Nanobody side chains on a greasy, charge-edged helical face

How does a small protein hold on to a surface that is greasy in the middle and electrically mixed at the edge? The site here lies mostly on helices. Alanines and leucines give it a low, oily centre that offers little to grip except shape and hydrophobic contact. Around that centre sit acidic residues, and close to them, on loops, are arginines. A binder needs side chains that bury well against the oil, and charges that find the acids without crowding the arginines.

The target is a GST N-terminal domain-containing protein from Streptomyces, and the sequence shown may be one domain of it. The binder is a nanobody, a single antibody domain that usually reads its target through three loops, CDR1, CDR2 and CDR3. The structures described here, and every statement about better or worse binding, are computer predictions and not laboratory measurements.

Target sequence: MPETTARSSLPCTPRIPCSADTPTPLVRGRIGVDRAGGFYPAPHRYELFLTEGCPESRALLSAVALLGLKGSVYVTTVPERPADAPEAHAALLSAYEATVHPFTGAPAVPALVDRWSGRLVSNHTADILDDLTGPLSEQVS
Starting nanobody: QVQLQESGGGLVQAGGSLRLSCAASGSISSKYNMTWYRQAPGKQREWVATMLPGGAPLYASSVEGRFTLSRDNAKNTVYLQMNSLKPEDTAVYYCNLRRRRPKYWGQGTQVTVSS

A model of the two together, with the target as the first chain:
């Protein structure tokens, strides 16, 4: 199995892994409640990377819809094959590289990325959900 | 400060049902995000279900269709109805309550599902 997955040093880019199923380092950043914090809530600032193959991605997609956040939080569903959306994959990988030192391997979803700094905020589903329901929703009134 | 008390755990045979309760010492109006987690021995804590502040439920795919959240605002209590239980549902179940900050956790209730 490992030998065939090295079907040439990885010209076969692996599927985007689910954070729950991989040893990807856990990032527990949080959205603050005002401008004093580094990750403060603002419309069109954060991008949530998801994939259909990850159950927690589906729950977060549903949360964004139910909370009415489609107009303020970007959602990018990355195809199973990164080559089908190379810009999205590159953005996700760059966020991991900017945040996890050293980062090796494939970037995992779900991932909440700060588009302004290019840093990963969190890849922990429960923290992301808390921030969607809290500070990211409270700016909508 | 809000204090949380889980209850309703126990031993049940596979296919059975249990209802967990998470009672809060203060008002848990529609402003709180109420989440159930579970942790089996030797495993990481796993998200199970969340009731959004507006009352809409979200479920992990492993429990969707079998577990149901409900809320009784008069009693400041959220319930997790667990049907069609499987041995892999065996875990300590924790409730978590959040409004901005801080997070509040209960002490957990054991659910054991025998085959």
């Amino acid at each position: 199995m490992p030998e065939t997955t090295a079907r040439s040093s990885l010209p076969c880019t692996p599927r985007i892994p689910c954070s729950a199923d991989t040893p990807t380092p856990l990032v527990r950043g949080r959205i603050g409640v005002d401008r004093a914090g580094g990750f403060y809530p603002a419309p069109h600032r954060y991008e949530l990377f998801l994939t259909e193959g990850c159950p927690e991605s589906r729950a977060l997609l549903s949360a964004v819809a139910l909370l009415g956040l489609k107009g303020s939080v970007y959602v990018t569903t990355v195809p199973e094959r990164p080559a089908d959306a190379p810009e999205a994959h590159a953005a996700l990988l760059s966020a991991y590289e900017a945040t996890v030192h050293p980062f090796t391997g494939a970037p995992a979803v779900p991932a909440l990325v700060d588009r302004w700094s290019g840093r990963l905020v969190s890849n922990h589903t429960a923290d992301i959900l808390d921030d969607l329901t809290g500070p990211l929703s409270e700016q909508v009134s | 400060q809000v204090q949380l008390q889980e209850s309703g755990g126990g031993l049940v045979q596979a296919g059975g049902s249990l209802r967990l309760s998470c009672a809060a010492s203060g008002s848990i109006s529609s402003k709180y995000n109420m989440t159930w987690y579970r942790q089996a021995p030797g495993k990481q804590r796993e998200w199970v279900a969340t009731m959004l502040p507006g009352g809409a439920p979200l479920y992990a795919s492993s429990v969707e269709g079998r577990f149901t959240l409900s809320r009784d605002n008069a009693k400041n209590t959220v319930y997790l109805q667990m049907n069609s239980l499987k041995p892999e549902d065996t875990a300590v179940y924790y409730c978590n309550l959040r409004r901005r900050r801080p997070k509040y956790w209960g002490q957990g209730t054991q659910v054991t599902v025998s085959s």

Numbering simply counts along each chain as shown, so it differs from standard antibody schemes. In the starting model, the binder's Leu52 and Leu58 (CDR2) and Trp47 (framework) cover target residues Ala59, Ala63, Leu66 and Leu129. The binder's Asn33 (CDR1) hydrogen-bonds to target Asp130 and Thr133. In CDR3, Arg98 and Lys103 pair with target Asp130, though both also sit near target Arg30, and Arg100 pairs with target Glu138. This design is the first incumbent, the running best against which each variant is compared.

1. What happens when two CDR3 arginines become acids, p.Arg98Asp + p.Arg101Asp? Result: the variant is a poorer predicted binder, and the starting design stays the incumbent. Arg98 had packed on target Asp130 and formed a salt bridge with it, while Arg101 only brushed target Arg30. The model cannot place the variant dependably, so there are no new contacts to read. A likely reason is that an acid at 98 would repel Asp130 where a base had attracted it, but the two substitutions are not separated.

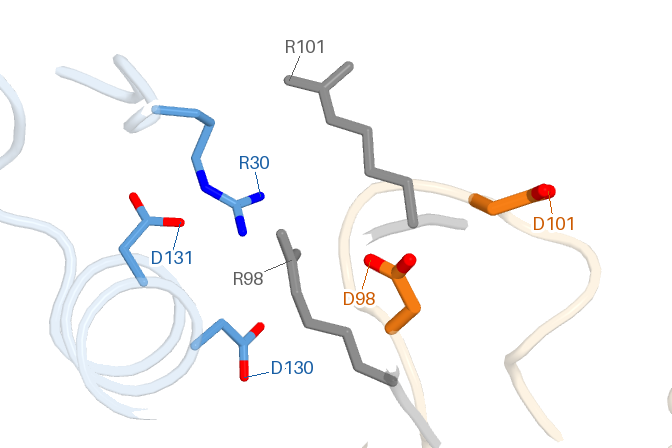
Close-up of p.Arg98Asp + p.Arg101Asp laid onto the earlier design's pose, with the old side chains gray, the new ones orange and target residues Arg30, Asp130 and Asp131 blue. Only one of the repeated predictions is pictured each time, with dashes for its possible hydrogen bonds; the description keeps to bonds found in a majority of the models.

2. Does a smaller polar side chain serve at the end of CDR2, p.Tyr59Asn? Result: it ranks worse, and the incumbent is kept. The binder's Tyr59 made only slight contact with target Ala59, and with Asn59 the predicted pose is no longer reliable. So little contact was there to lose that the interface does not explain the drop.

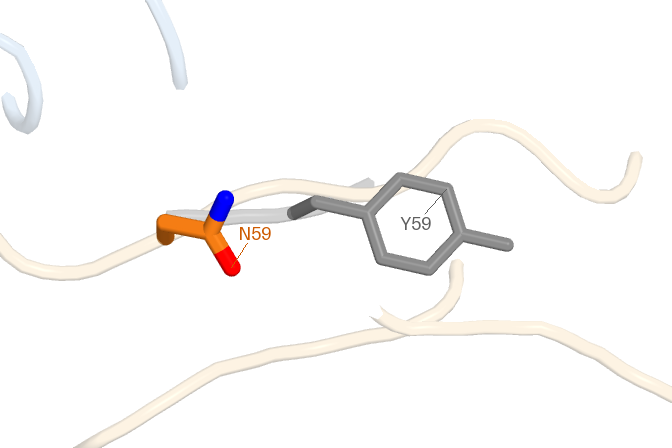
Close-up of p.Tyr59Asn, with no target residue close enough to be drawn.

3. Can CDR3 give up two neighbouring arginines, p.Arg99Ile + p.Arg100Gly? Result: this variant is superior by the score and becomes the new incumbent. Residue 99 has no steady target contact before or after. Arg100 loses its packing and salt bridge with target Glu138, and Gly100 merely grazes Gly134 and Glu138. Arg101 now forms the salt bridge with Glu138 instead, and Arg98 shifts its packing from Asp130 to Gly134. Some contacts disappear, including the hydrogen bond from Asn33 to Asp130 and the packing of Tyr37 on Ala126. Perhaps one arginine is enough for Glu138, and fewer crowded positive charges help; which substitution matters more is unknown.

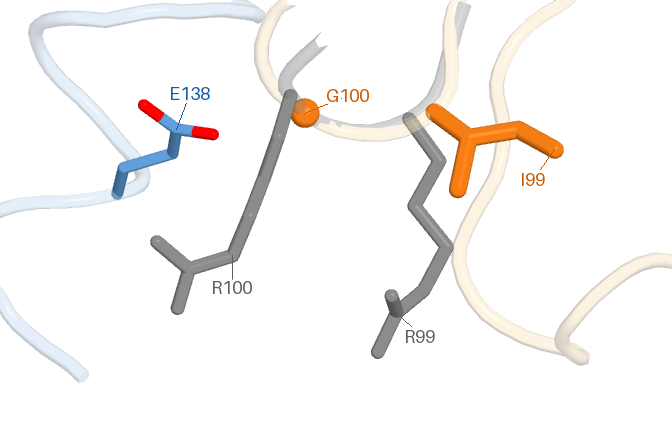
Close-up of p.Arg99Ile + p.Arg100Gly, the old binder laid onto the new pose, with target residue Glu138.

4. How does the new incumbent respond to a reshaped CDR2 side chain together with an uncharged one in CDR3, p.Leu58Ile + p.Arg101Gln? Result: predicted affinity falls sharply, and neither substitution is carried forward. Leu58 had packed on target Ala63 and Leu129. Arg101 had held Glu138 twice, through a backbone hydrogen bond and a side-chain salt bridge. The variant has no trustworthy pose. Glutamine carries no charge to pair with Glu138, which may contribute, but the pair does not show how the blame divides.

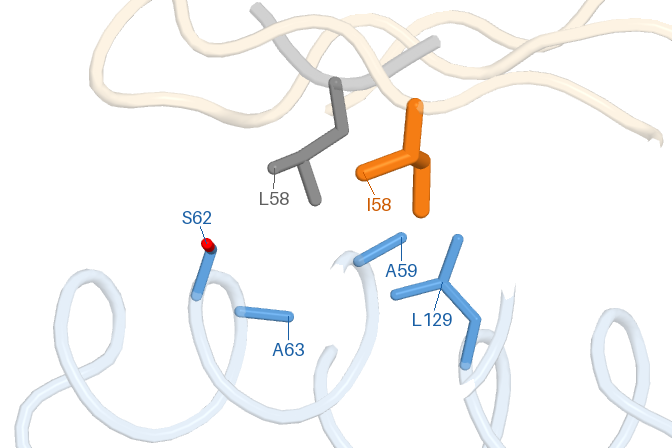
Close-up of p.Leu58Ile + p.Arg101Gln, with target residues Ala59, Ser62, Ala63 and Leu129.

5. What do two larger polar residues do at the tip of CDR2, p.Pro53Lys + p.Gly54Asn? Result: the variant is inferior by the score, and the incumbent remains. Pro53 had lightly touched target Leu67; Lys53 finds no steady partner, and Asn54 just reaches Leu66. Tyr37 gains a hydrogen bond to Asp130, but Arg101 loses its salt bridge with Glu138. That lost charge pairing may outweigh the gain, though neither substitution can be singled out.

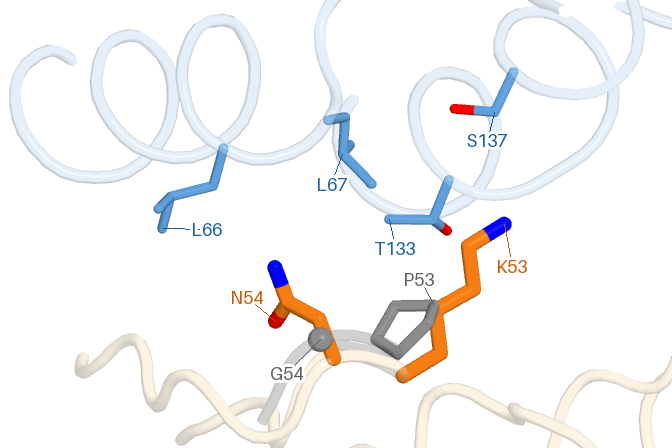
Close-up of p.Pro53Lys + p.Gly54Asn, with target residues Leu66, Leu67, Thr133 and Ser137.

6. Does a CDR1 position away from the target tolerate a greasy side chain, p.Ser29Val? Result: the variant ranks far worse and is set aside. Ser29 had no steady contact with the target, and the model gives no dependable pose for Val29. The contacts offer no explanation. They do show that a residue can matter to a prediction without touching the target.

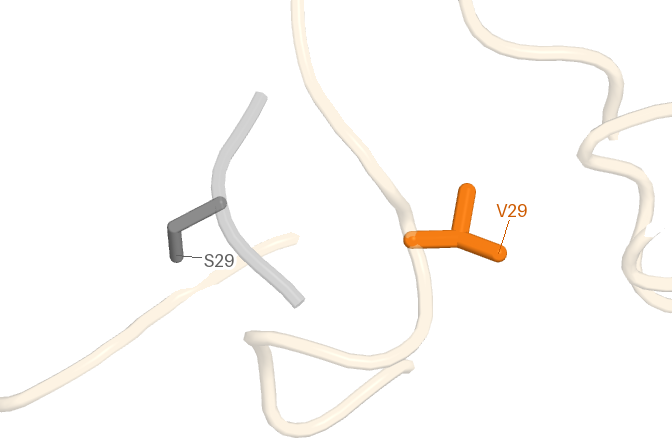
Close-up of p.Ser29Val laid onto the earlier design's pose, with no target residue close enough to be drawn.

7. Can the CDR2 leucines be exchanged for polar and acidic residues, p.Leu52Thr + p.Leu58Glu? Result: the change is predicted to diminish binding greatly, so both leucines stay. Leu52 had packed on target Leu66, and Leu58 on Ala63 and Leu129. With the substitutions, the placement becomes unreliable. The plain inference is that a charged glutamate and a smaller, more polar threonine suit an oily surface poorly, although the two effects are not isolated.

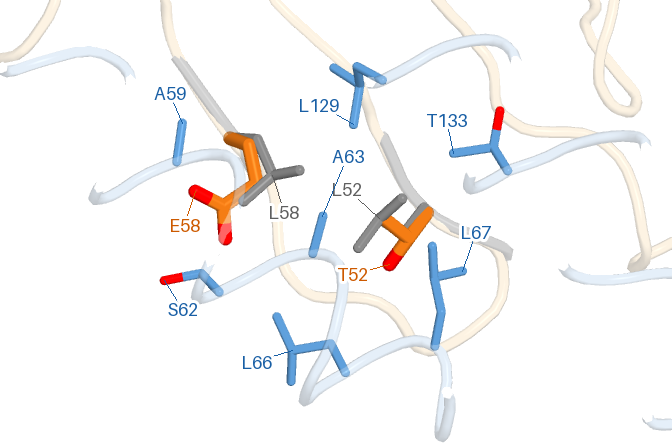
Close-up of p.Leu52Thr + p.Leu58Glu laid onto the earlier design's pose, with target residues Ala59, Ser62, Ala63, Leu66, Leu67, Leu129 and Thr133.

8. Is there use for a long, positive side chain in CDR1, p.Asn33Arg? Result: it is a much poorer predicted binder, and Asn33 is retained. In the incumbent, Asn33 packs on target Thr133. No reliable pose emerges with Arg33. Arginine is far larger than asparagine, so it may simply not fit against Thr133.

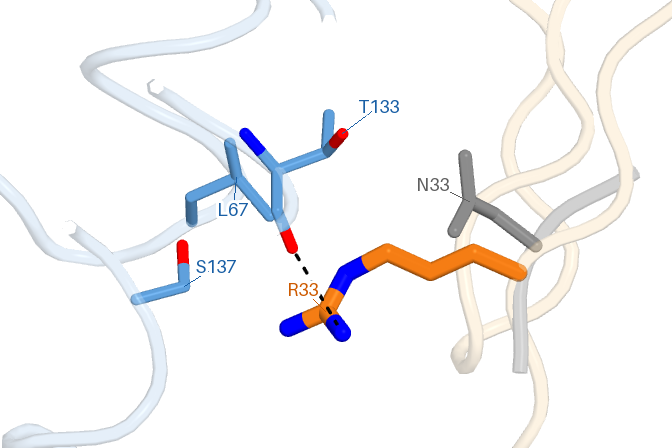
Close-up of p.Asn33Arg, with target residues Leu67, Thr133 and Ser137.

9. What if CDR2 gains an aromatic ring while CDR3 loses a lysine, p.Leu52Tyr + p.Lys103Gly? Result: predicted binding drops by a large margin, and the incumbent holds. Leu52 had packed on target Leu66; Lys103 had formed a salt bridge with Asp130 despite lying near the like-charged Arg30. The new pose is too uncertain to interpret. Glycine cannot replace the lost charge, but the ring at 52 could be equally responsible.

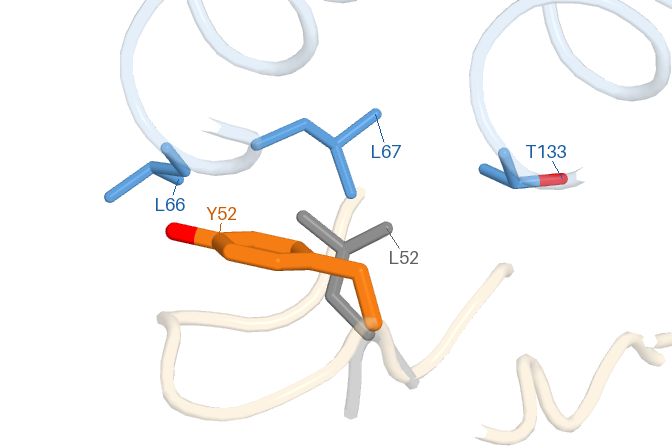
Close-up of p.Leu52Tyr + p.Lys103Gly laid onto the earlier design's pose, with target residues Leu66, Leu67 and Thr133.

10. Will a close relative of leucine do at 52 if residue 101 is also shortened, p.Leu52Ile + p.Arg101Ser? Result: the variant ranks far below the incumbent, which is unchanged. Leu52 had rested on target Leu66, and Arg101 had made its backbone hydrogen bond and salt bridge to Glu138. Neither new residue has a dependable position. Serine has no charge for Glu138, a probable part of the loss, but Ile52 is not cleared by this result.

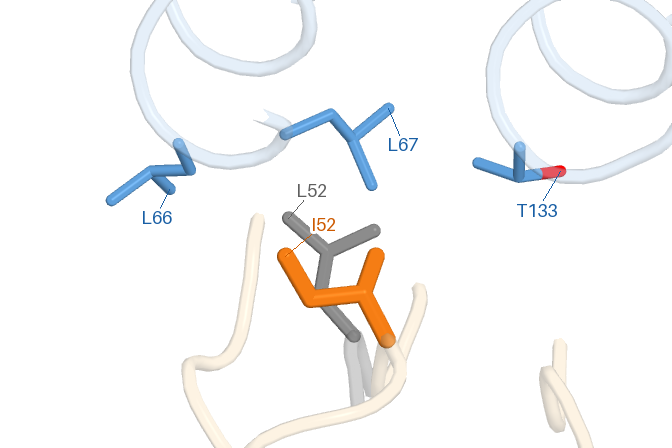
Close-up of p.Leu52Ile + p.Arg101Ser, with target residues Leu66, Leu67 and Thr133.

11. What does residue 101 contribute on its own, tested with p.Arg101Gln? Result: predicted affinity falls, and Arg101 stays. The backbone hydrogen bond and the salt bridge to target Glu138 both vanish, leaving Gln101 packed against that same glutamate. Here no second substitution confuses the reading: contact with Glu138 survives but charge pairing does not, which probably accounts for the poorer rank.

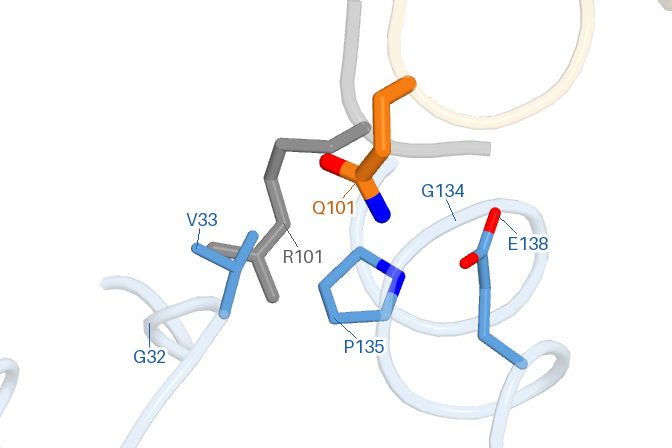
Close-up of p.Arg101Gln, with target residues Gly32, Val33, Gly134, Pro135 and Glu138.

12. Can bulk be added at both ends of the binding surface, p.Tyr59Arg + p.Gly100Ile? Result: the variant is predicted to bind far less well, and it goes no further. The binder's Tyr59 had made slight contact with target Ala59, and Gly100 had skimmed Gly134 and Glu138. The model loses its confident placement. Isoleucine may be too bulky where glycine sits so near the target, but Arg59 came with it and may share the cost.

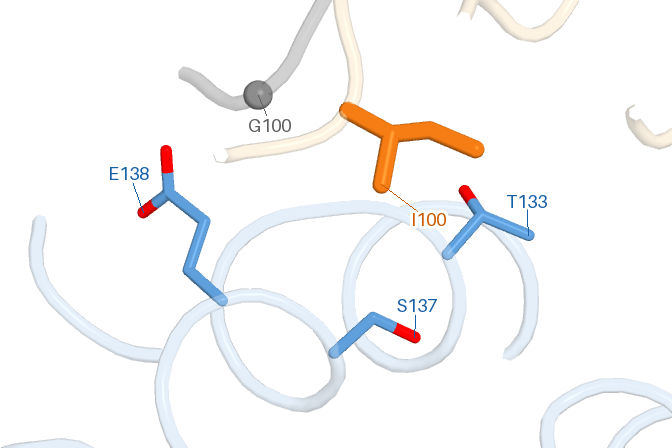
Close-up of p.Tyr59Arg + p.Gly100Ile laid onto the earlier design's pose, with target residues Thr133, Ser137 and Glu138.

13. Could histidine stand in for the arginine at 101, p.Arg101His? Result: it is far inferior by the score, and the incumbent keeps its arginine. His101 turns to target Val33, and both links to Glu138 are gone. Tyr37 recovers its packing on Ala126, evidently without enough benefit to compensate. Histidine is mostly uncharged near neutral pH, so it is a weak substitute for arginine beside an acid.

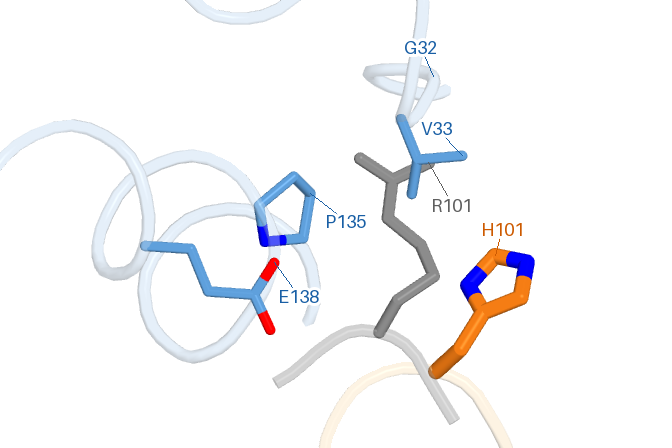
Close-up of p.Arg101His, with target residues Gly32, Val33, Pro135 and Glu138.

14. What follows from trimming one CDR2 residue and reshaping another, p.Ala56Gly + p.Leu58Ile? Result: the variant ranks better and takes over as the incumbent, with both substitutions carried forward. Residue 56 only skims target Leu66 in either form. Ile58 keeps its packing on Leu129 and exchanges Ala63 for Ala59. Leu52 now also covers Ala63, and Arg98 packs on Thr133, while Trp47 gives up Ala59. Isoleucine is as greasy as leucine but differently shaped, so the oily contact may be rearranged more than enlarged. The pair shares the credit.

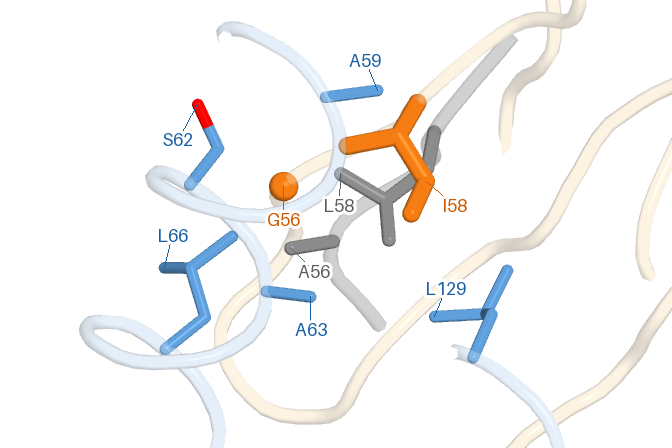
Close-up of p.Ala56Gly + p.Leu58Ile, with target residues Ala59, Ser62, Ala63, Leu66 and Leu129.

15. How does the updated incumbent take a glycine in CDR2 and an acid in CDR3, p.Pro53Gly + p.Gly100Asp? Result: predicted affinity falls heavily, and both changes are dropped. Pro53 had lightly touched target Leu66 and Leu67; Gly100 had done the same with Thr133, Gly134 and Glu138. No credible pose replaces these. An aspartate beside Glu138 would place like charges together, a plausible penalty, though the effect of Gly53 is not separated from it.

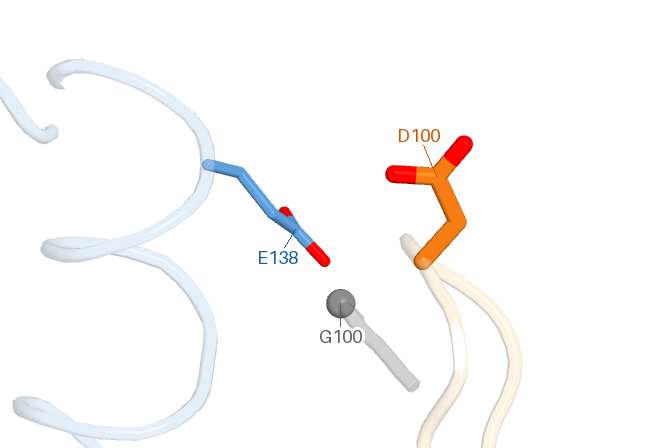
Close-up of p.Pro53Gly + p.Gly100Asp, with target residue Glu138.

16. Does a small hydrogen-bonding side chain help at the CDR2 tip, p.Gly54Thr? Result: the variant is a poorer predicted binder, so Gly54 remains. Gly54 had no steady contact, whereas the side chain of Thr54 hydrogen-bonds to the backbone of target Leu66. The visible contact improves while the rank declines, and the listed contacts do not say why. An added hydrogen bond is no guarantee of a better design.

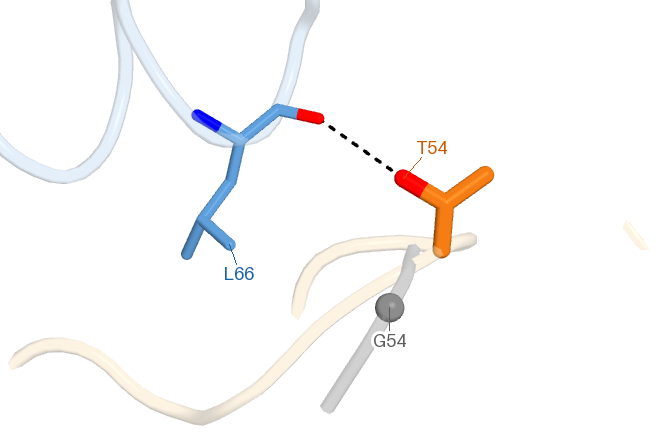
Close-up of p.Gly54Thr, with target residue Leu66.

17. Does arginine at 33 fare differently in the updated design, alongside a small CDR2 change, p.Asn33Arg + p.Gly56Ser? Result: the variant ranks much worse, and the incumbent stands. Asn33 had packed on target Thr133 and Gly56 had grazed Leu66; neither replacement is placed with confidence. Arg33 also failed alone in the earlier design, which again suggests that its size or charge is unsuited here. What Ser56 adds is unknown.

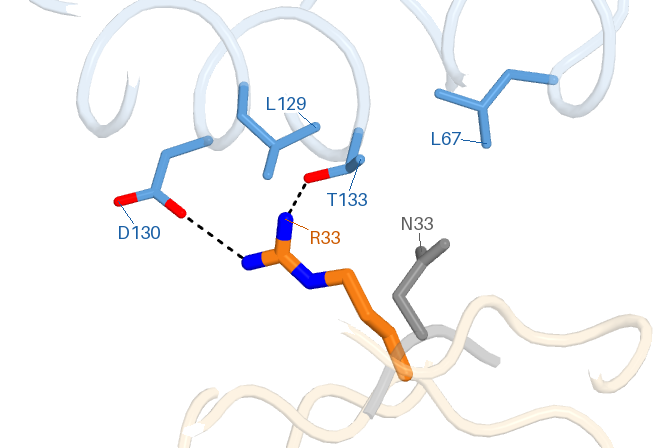
Close-up of p.Asn33Arg + p.Gly56Ser, with target residues Leu67, Leu129, Asp130 and Thr133.

18. What does lysine do at 53 when Gly54 is left alone, p.Pro53Lys? Result: this substitution is predicted to boost binding, and it joins the incumbent. Pro53 had only skimmed target Leu66 and Leu67, while Lys53 packs on Leu67, and Trp47 regains its packing on Ala59. The long hydrocarbon part of lysine can cover a leucine, which may be the benefit. The same lysine did not help beside Asn54, but CDR2 also differed at 56 and 58 then, so Asn54 is not proved to be the cause.

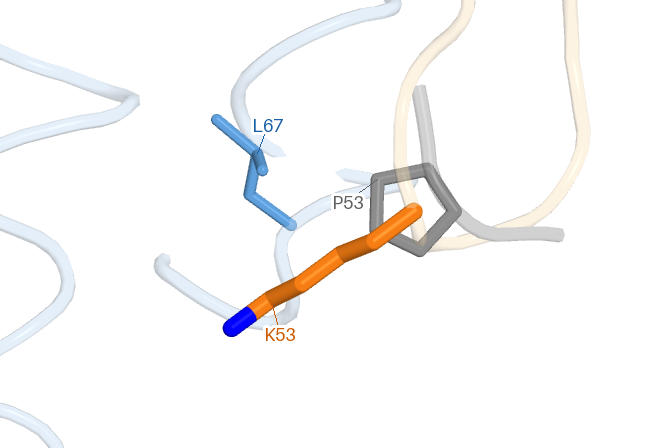
Close-up of p.Pro53Lys, with target residue Leu67.

The last incumbent is the overall best. It carries p.Pro53Lys + p.Ala56Gly + p.Leu58Ile + p.Arg99Ile + p.Arg100Gly, and it ranks far better than the starting design, with a confidently predicted interface.

Final nanobody: QVQLQESGGGLVQAGGSLRLSCAASGSISSKYNMTWYRQAPGKQREWVATMLKGGGPIYASSVEGRFTLSRDNAKNTVYLQMNSLKPEDTAVYYCNLRIGRPKYWGQGTQVTVSS

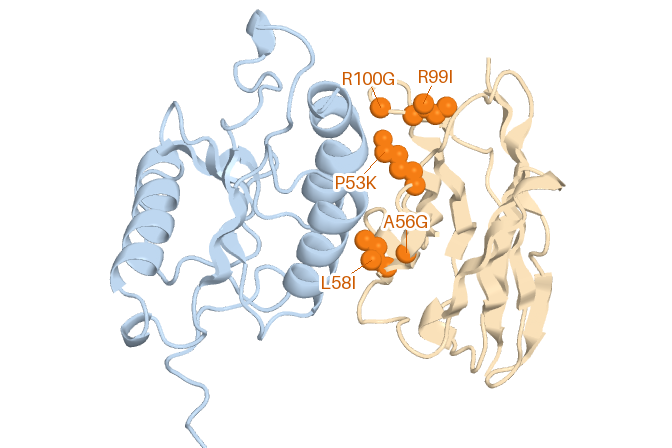
The whole final complex, with the target pale blue, the binder pale orange and the side chains that differ from the start shown as orange spheres.

What does this target want from a binder? For the oily centre, the predictions favor aliphatic side chains from CDR2. Leu52 covers target Ala63, Leu66 and Leu67, and its threonine, tyrosine and isoleucine replacements all rank far worse, though always with a partner substitution. Position 58 accepts isoleucine in the best design, while glutamate appears only in a failed pair. Lys53 suits Leu67 in the final setting, and Trp47 supports the patch from the framework.

At the charged edge, the clearest case is Arg101, which pairs with target Glu138; glutamine and histidine each rank worse there on their own. Arg98 and Lys103 pair with target Asp130, and the predictions favor keeping both, with less certainty because each was changed only in company. More positive charge is not automatically better, since the design improves when Arg99 and Arg100 leave together.

Space matters too. The predictions favor a compact Asn33 against target Thr133 and advise against arginine there. They favor glycine at 54, where threonine alone ranks worse, and probably at 100, where isoleucine and aspartate fail only in pairs. Ser29 and Tyr59 are also best left alone, although their contacts do not show why.